Researcher: The target is the ribosomal processing cysteine protease Prp from Spirochaetota: MIQIRIQTKRNEFVLEVEGHAGLGKKGEDILCASVSGMVQMLELGLLALAGLSEKNIEKKDGFLKLHCFFNQESDVLLKTFILSAKVLERQNPEKIKVFQIEKTVKQ

The starting nanobody, numbered sequentially like the target, is: EVQLVESGGGLVQTGGSLRLSCTASGSISDLLAMGWYRQVPGTQYELVAGINVGGSINYEDSVKGRFTISRDNAKNTLYLQMNSLKPEDTGMYYCAGLPVDRLGQSWGQGTQVTVSS

The predicted pose of the binder on its target:
Amino acid sequence: MIQIRIQTKRNEFVLEVEGHAGLGKKGEDILCASVSGMVQMLELGLLALAGLSEKNIEKKDGFLKLHCFFNQESDVLLKTFILSAKVLERQNPEKIKVFQIEKTVKQ
Amino acid sequence: EVQLVESGGGLVQTGGSLRLSCTASGSISDLLAMGWYRQVPGTQYELVAGINVGGSINYEDSVKGRFTISRDNAKNTLYLQMNSLKPEDTGMYYCAGLPVDRLGQSWGQGTQVTVSS
Repeated sequence: MIQIRIQTKRNEFVLEVEGHAGLGKKGEDILCASVSGMVQMLELGLLALAGLSEKNIEKKDGFLKLHCFFNQESDVLLKTFILSAKVLERQNPEKIKVFQIEKTVKQ
Repeated sequence: EVQLVESGGGLVQTGGSLRLSCTASGSISDLLAMGWYRQVPGTQYELVAGINVGGSINYEDSVKGRFTISRDNAKNTLYLQMNSLKPEDTGMYYCAGLPVDRLGQSWGQGTQVTVSS
């Protein structure tokens, strides 16, 4: 199962993507490739357009975690990624789960 | 492979100025985006100022109006002019650039900026 976790705070977000590499089943390879392509596109966009530091990226086989500050560019890129991920989740509910967690400090 | 070397850090009093330089070993025009970063103590690297793809410039809110990023392609050098420095500007400052031919930044070793009260 591919898990996509988005945690948002006031000025920053954390994205975790897990299980998008090498599931081995026919049809699952296509889905993993789609998610991997979306992640690579997001990563490049954040690095090139939004000032993400690669030092805030942790990558392993089938796992990516990144920590990004919000600006105009990263907000749009993240929203676009979430929209695309939710379309895939709707089409593949047993294979992809999207978790969104919003942390708001209220005083 | 582009290598980046920062210089121009040092000790300065509150209200002072510093100019950081970042010199590339290859052509700086081969970088899609470049910027200055500082590490938030105990956490993450924060963009201070950057020149993005297409030439747009981003500044962290706390440095707007005080810091100016610029690039000299002929000298293969990225600059950060830091005016009206405050103690909270103290930190290790890094130059980083994103090459056109790979997904991954080249990073300098950093230069220390210390702002005394």

Modeller: Every structure and effect here is computed rather than measured, by comparing predicted interfaces.

Researcher: Give a verdict on N to L at binder position 58, in CDR2: tighter, looser or the same?

Modeller: Predicted tighter. N58 only grazes the target's L49 and E73, whereas leucine rests against its A50, probably a better match for that nonpolar spot. This candidate becomes the parent.

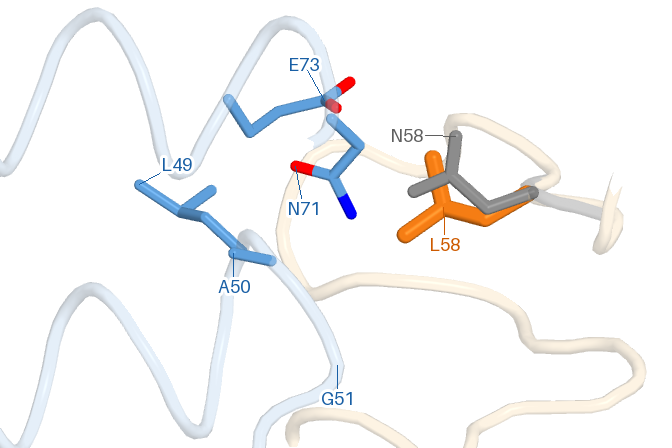
N to L at position 58 near target L49, A50 and E73, with the old side chain gray, the new one orange and target residues blue. Each close-up shows one of several predicted models, with close polar atoms joined by dashes; the description keeps to bonds found in a majority of the models.

Researcher: Does G to D at 54 in CDR2, with L to S at 98 in CDR3, improve on the parent?

Modeller: No, it's a large predicted step backward, with no reliable placement on the target. The parent's L98 lies against target L47 and A48, and G54 skims target L49. Losing hydrophobic bulk or adding charge there could each be responsible.

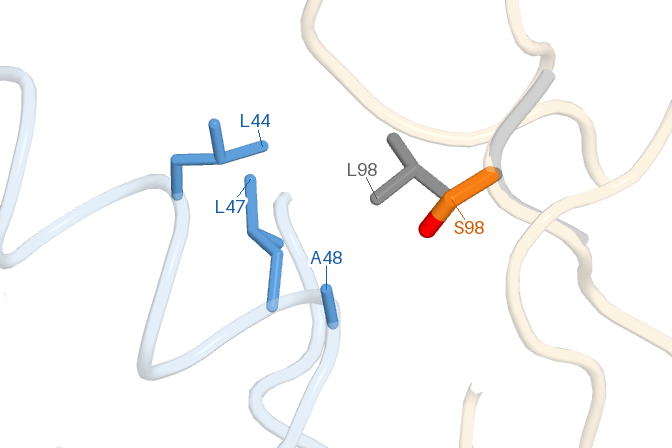
L to S at 98, laid onto the parent's pose, near target L44, L47 and A48.

Researcher: Summarise the consequence of N to D at 52 with V to D at 53, both in CDR2.

Modeller: Greatly reduced predicted binding, and no trustworthy pose. In the parent, N52 hydrogen-bonds to the backbone of target L49, while V53 touches target A48 and L49 and bonds backbone to backbone with A48. Two carboxylates probably suit this nonpolar patch poorly.

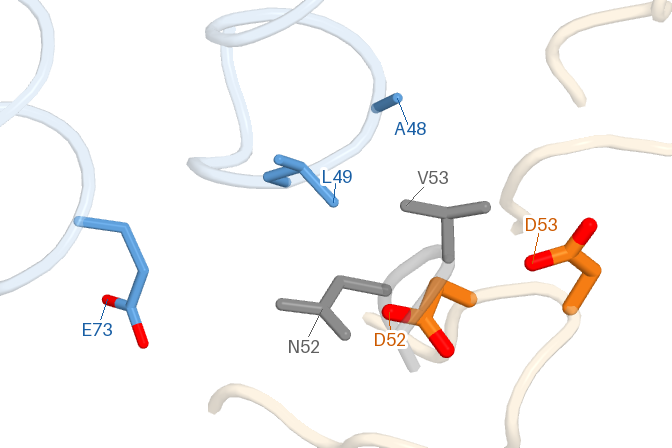
N to D at 52 and V to D at 53, near target A48, L49 and E73.

Researcher: Briefly, what about P to S at 99 with G to R at 104, in CDR3?

Modeller: They improve predicted binding, and both carry forward. Glycine hardly reaches target E54, but arginine forms a salt bridge with it, although binder Q105 loses contact with target L47. Position 99 has no stable contact either way. The bridge is a plausible cause, but this pair doesn't isolate it.

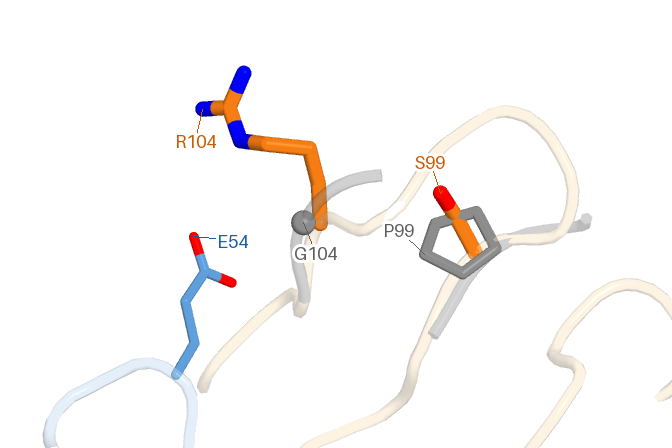
G to R at 104 and P to S at 99, with target E54.

Researcher: Tighter or looser with L to Y at 103, in CDR3?

Modeller: Predicted about the same. Both side chains lean on target L44, so the ring seems to add little. The parent keeps leucine.

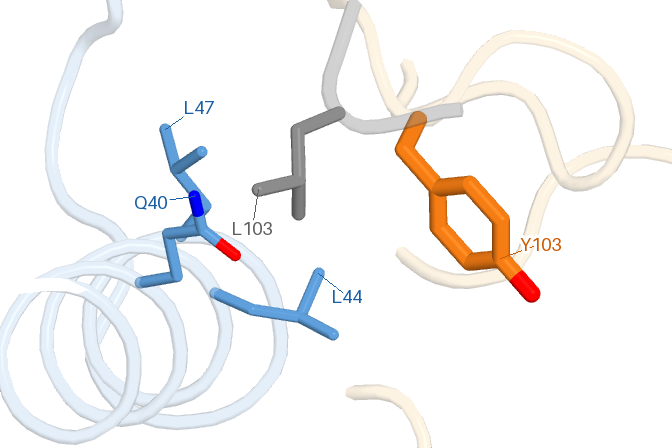
L to Y at 103, near target Q40, L44 and L47.

Researcher: Is N to K at 52 with L to N at 98 an improvement?

Modeller: No, predicted binding falls sharply. Lysine gains a salt bridge to target E73 but gives up the hydrogen bond and contact with L49, and N98 only brushes target L47 and A48. Binder A33 loses its contact with target A48, V53 its backbone bond, and L58 its contact with target A50. One bridge apparently cannot repay all that.

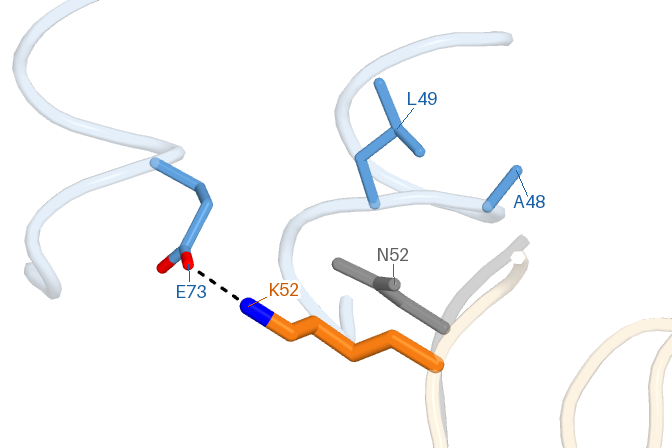
N to K at 52, near target A48, L49 and E73.

Researcher: What follows from Q to Y at 105, in CDR3?

Modeller: Much weaker predicted binding, without a dependable pose. Glutamine hydrogen-bonds to the backbone of target L52 and E54 and lies along S53. A rigid ring probably cannot reproduce its amide's fit.

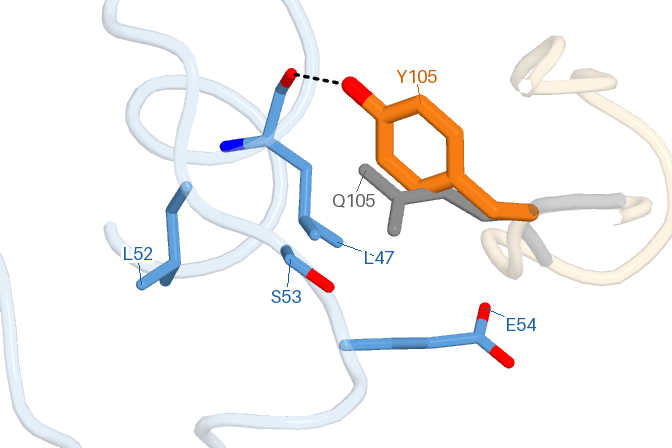
Q to Y at 105, near target L47, L52, S53 and E54.

Researcher: And N to S at 52 with V to L at 53?

Modeller: That impairs predicted binding. L53 keeps valine's contacts and backbone bond. S52 still touches target L49 but loses the hydrogen bond, perhaps because it is too short. Leucine's extra bulk could also contribute.

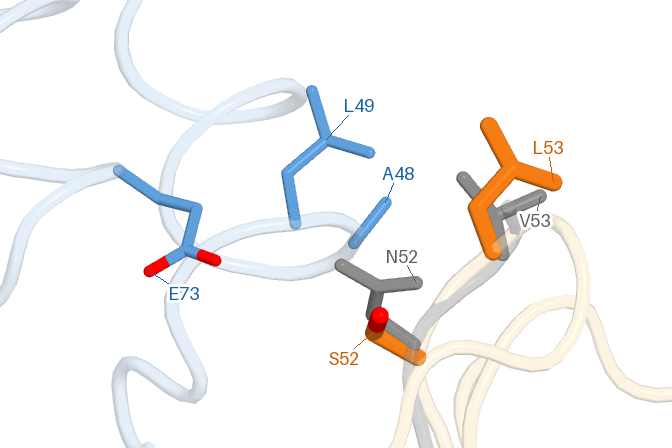
V to L at 53 and N to S at 52, near target A48, L49 and E73.

Researcher: Your verdict on L to T at 58 with Q to R at 105?

Modeller: Far looser, by prediction. Threonine trades target A50 for contact with N71 and a hydrogen bond to E73. Arginine bonds to the target backbone at L47, L52 and E54 but no longer nestles along S53 and E54. Binder A33, Y37 and Q44 lose contact with target A48, S53 and N56 respectively, suggesting that the new bonds come with a poorer overall fit.

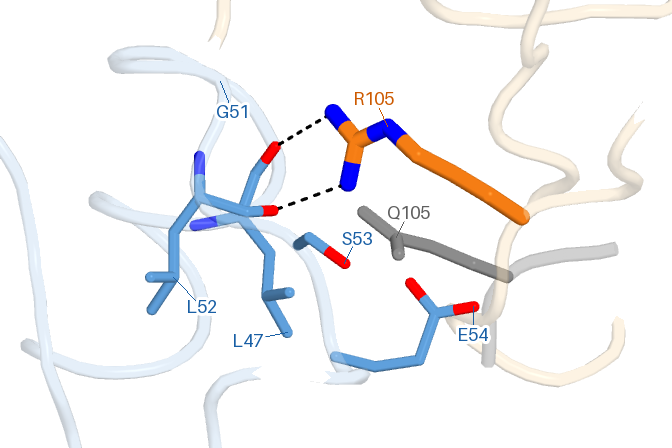
Q to R at 105, near target L47, L52, S53 and E54.

Researcher: Does R to N at 104 beat the parent?

Modeller: No, it's a predicted step backward. Shorter, neutral asparagine loses the salt bridge and scarcely meets target E54, and binder A33 slips off target A48. This supports arginine contributing to the earlier gain.

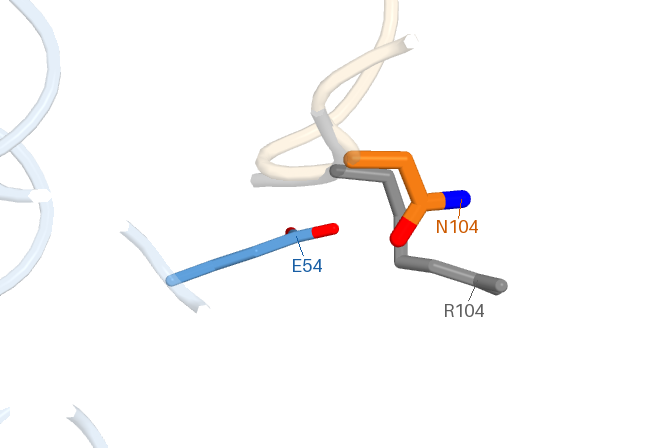
R to N at 104, with target E54.

Researcher: Sum up A to S at 33, in CDR1, with S to K at 56, in CDR2.

Modeller: Enhanced predicted binding, making this the new parent. S56 has no lasting contact, whereas lysine hydrogen-bonds to target Q72 and forms a salt bridge with E73. Position 33 goes from resting on target A48 to grazing L47 and A48. Lysine looks the likelier contributor, though neither substitution appears alone.

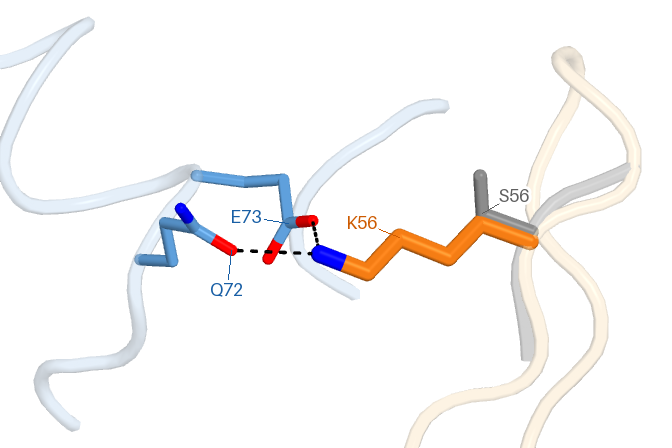
S to K at 56, with target Q72 and E73.

Researcher: Briefly, S to Y at 33 with L to I at 103?

Modeller: They badly impair predicted binding. Tyrosine presses against target A48 and G51, isoleucine keeps the contact with target L44, and binder Q105 regains target L47. These contacts don't explain the drop, though crowding by the ring is possible.

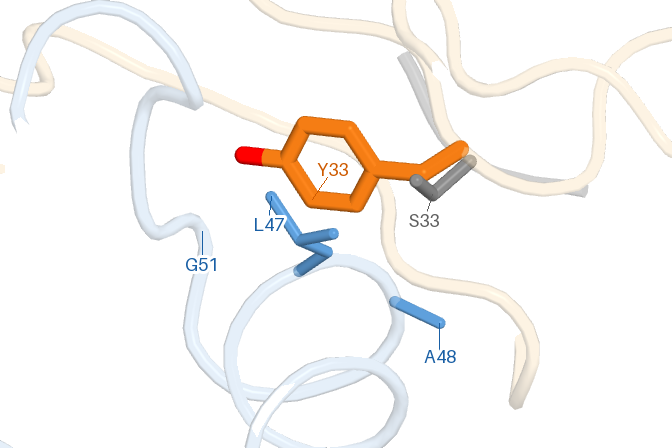
S to Y at 33, near target L47, A48 and G51.

Researcher: Tighter, looser or the same with S to V at 33 alone?

Modeller: Predicted looser, although valine meets target A48 more fully than serine does. Together with the tyrosine candidate, this suggests there is room only for a small side chain.

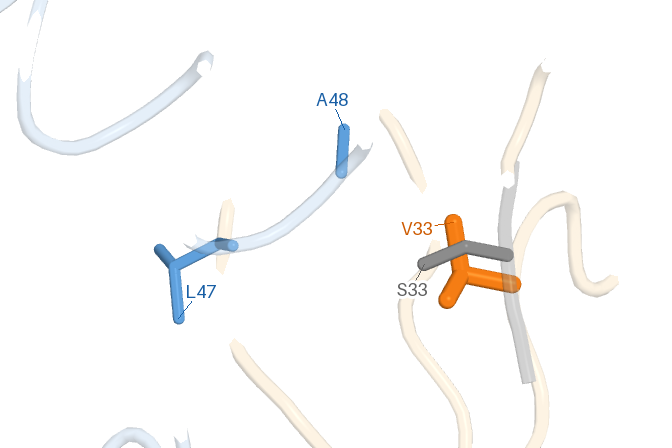
S to V at 33, near target L47 and A48.

Researcher: Is D to E at 101, in CDR3, an improvement?

Modeller: No, it's predicted to be on par. The charge is unchanged, and neither residue holds a contact with the target. Aspartate stays.

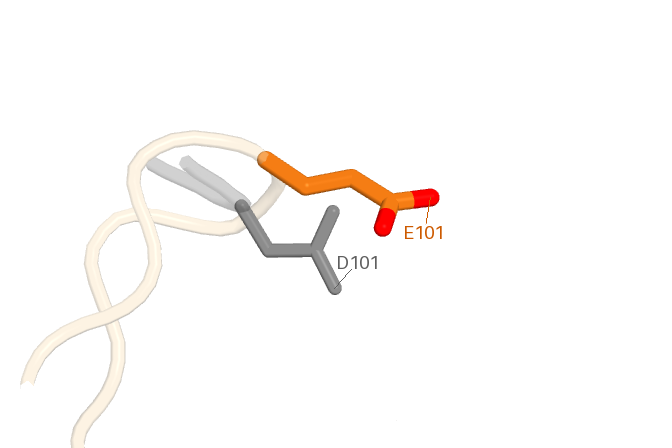
D to E at 101, with no target residue close enough to draw.

Researcher: What comes of D to E at 101 with L to R at 103?

Modeller: Essentially unaltered predicted binding. E101 again has no regular partner, and R103 gives up target L44 without finding another, so that contact seems dispensable. The parent stands.

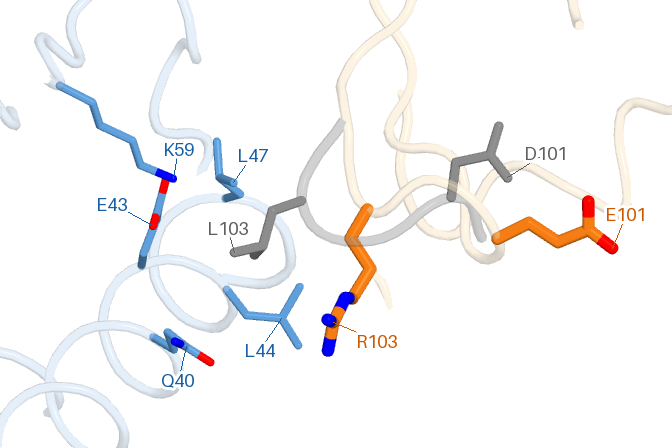
L to R at 103 and D to E at 101, with target Q40, E43, L44 and L47.

Researcher: And N to T at 52 with L to F at 103?

Modeller: That impairs predicted binding. Phenylalanine reaches target L47 as well as L44, but threonine, while still touching target L49, loses the hydrogen bond. Binder V53 loses its backbone bond too, and K56 its bond to target Q72 and close fit against E73. Given the tolerance at 103, position 52 is the likelier cause.

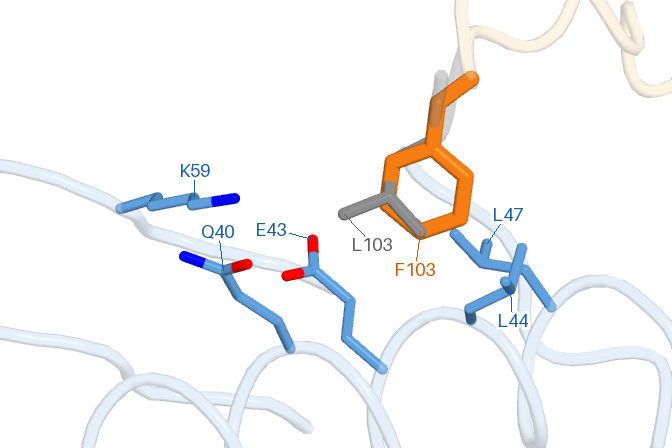
L to F at 103, near target Q40, L44 and L47.

Researcher: Your verdict on R to T at 102, in CDR3, with L to R at 103?

Modeller: Predicted about the same, so neither is kept. Position 102 has no persistent contact before or after, and R103 swaps leucine's hold on target L44 for glancing contact with Q40 and L44.

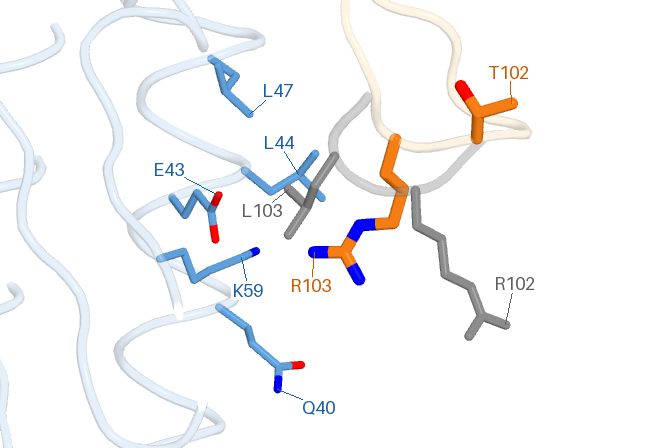
L to R at 103 and R to T at 102, with target Q40, E43 and L44.

Researcher: Does L to R at 103 alone improve on the parent?

Modeller: No, the prediction is on par. Arginine leaves target L44 and just skims Q40, again suggesting that this position contributes little. Leucine stays.

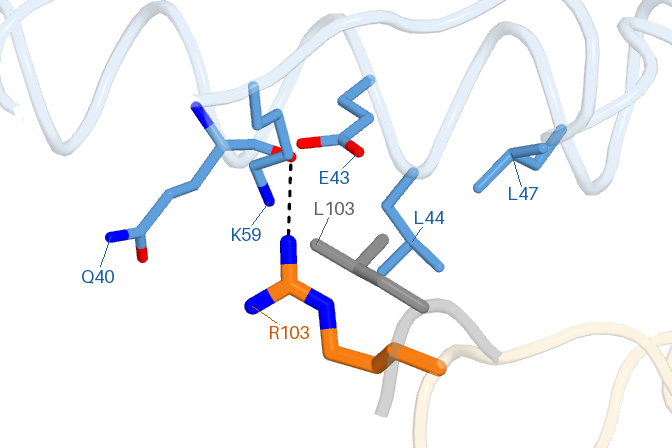
L to R at 103, near target Q40, E43 and L44.

Researcher: Which design is best overall?

Modeller: The parent carrying S33, K56, L58, S99 and R104. It is predicted to bind far better than the start, with moderate confidence in its interface.

Its sequence is: EVQLVESGGGLVQTGGSLRLSCTASGSISDLLSMGWYRQVPGTQYELVAGINVGGKILYEDSVKGRFTISRDNAKNTLYLQMNSLKPEDTGMYYCAGLSVDRLRQSWGQGTQVTVSS

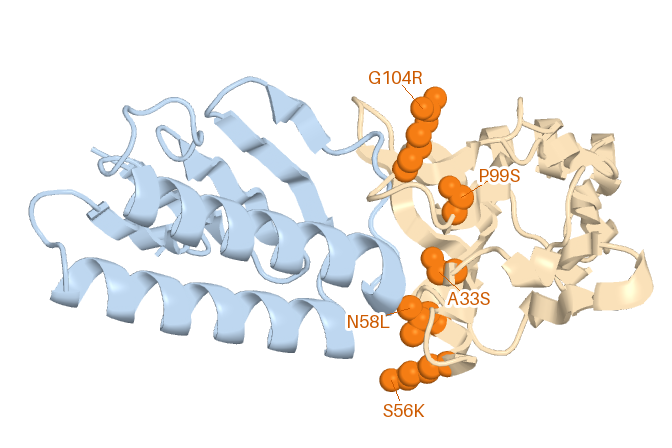
The final complex, with the target pale blue, the binder pale orange and side chains that differ from the start as orange spheres.

Researcher: What does this target want from a binder?

Modeller: The predictions favor nonpolar side chains, V53, L58 and L98, against target L47 to A50, with amides at 52 and 105 bonding to the target's backbone. Framework Y37, Q44, Y45, E46 and W107 also contribute contacts, covering target G51, S53, K55, N56, H67 and F69, though no candidate changes them.

Long, positive side chains are favored near the target's glutamates: K56 by E73, and R104 by E54, although that second bridge is not a steady feature of the final model. Position 33 seems best kept small, while 101 to 103 tolerate some variation. The predictions argue against acids beside the nonpolar patch, bulk at 33, and replacing N52, L98 or Q105, even when the candidate gains a new salt bridge or hydrogen bond.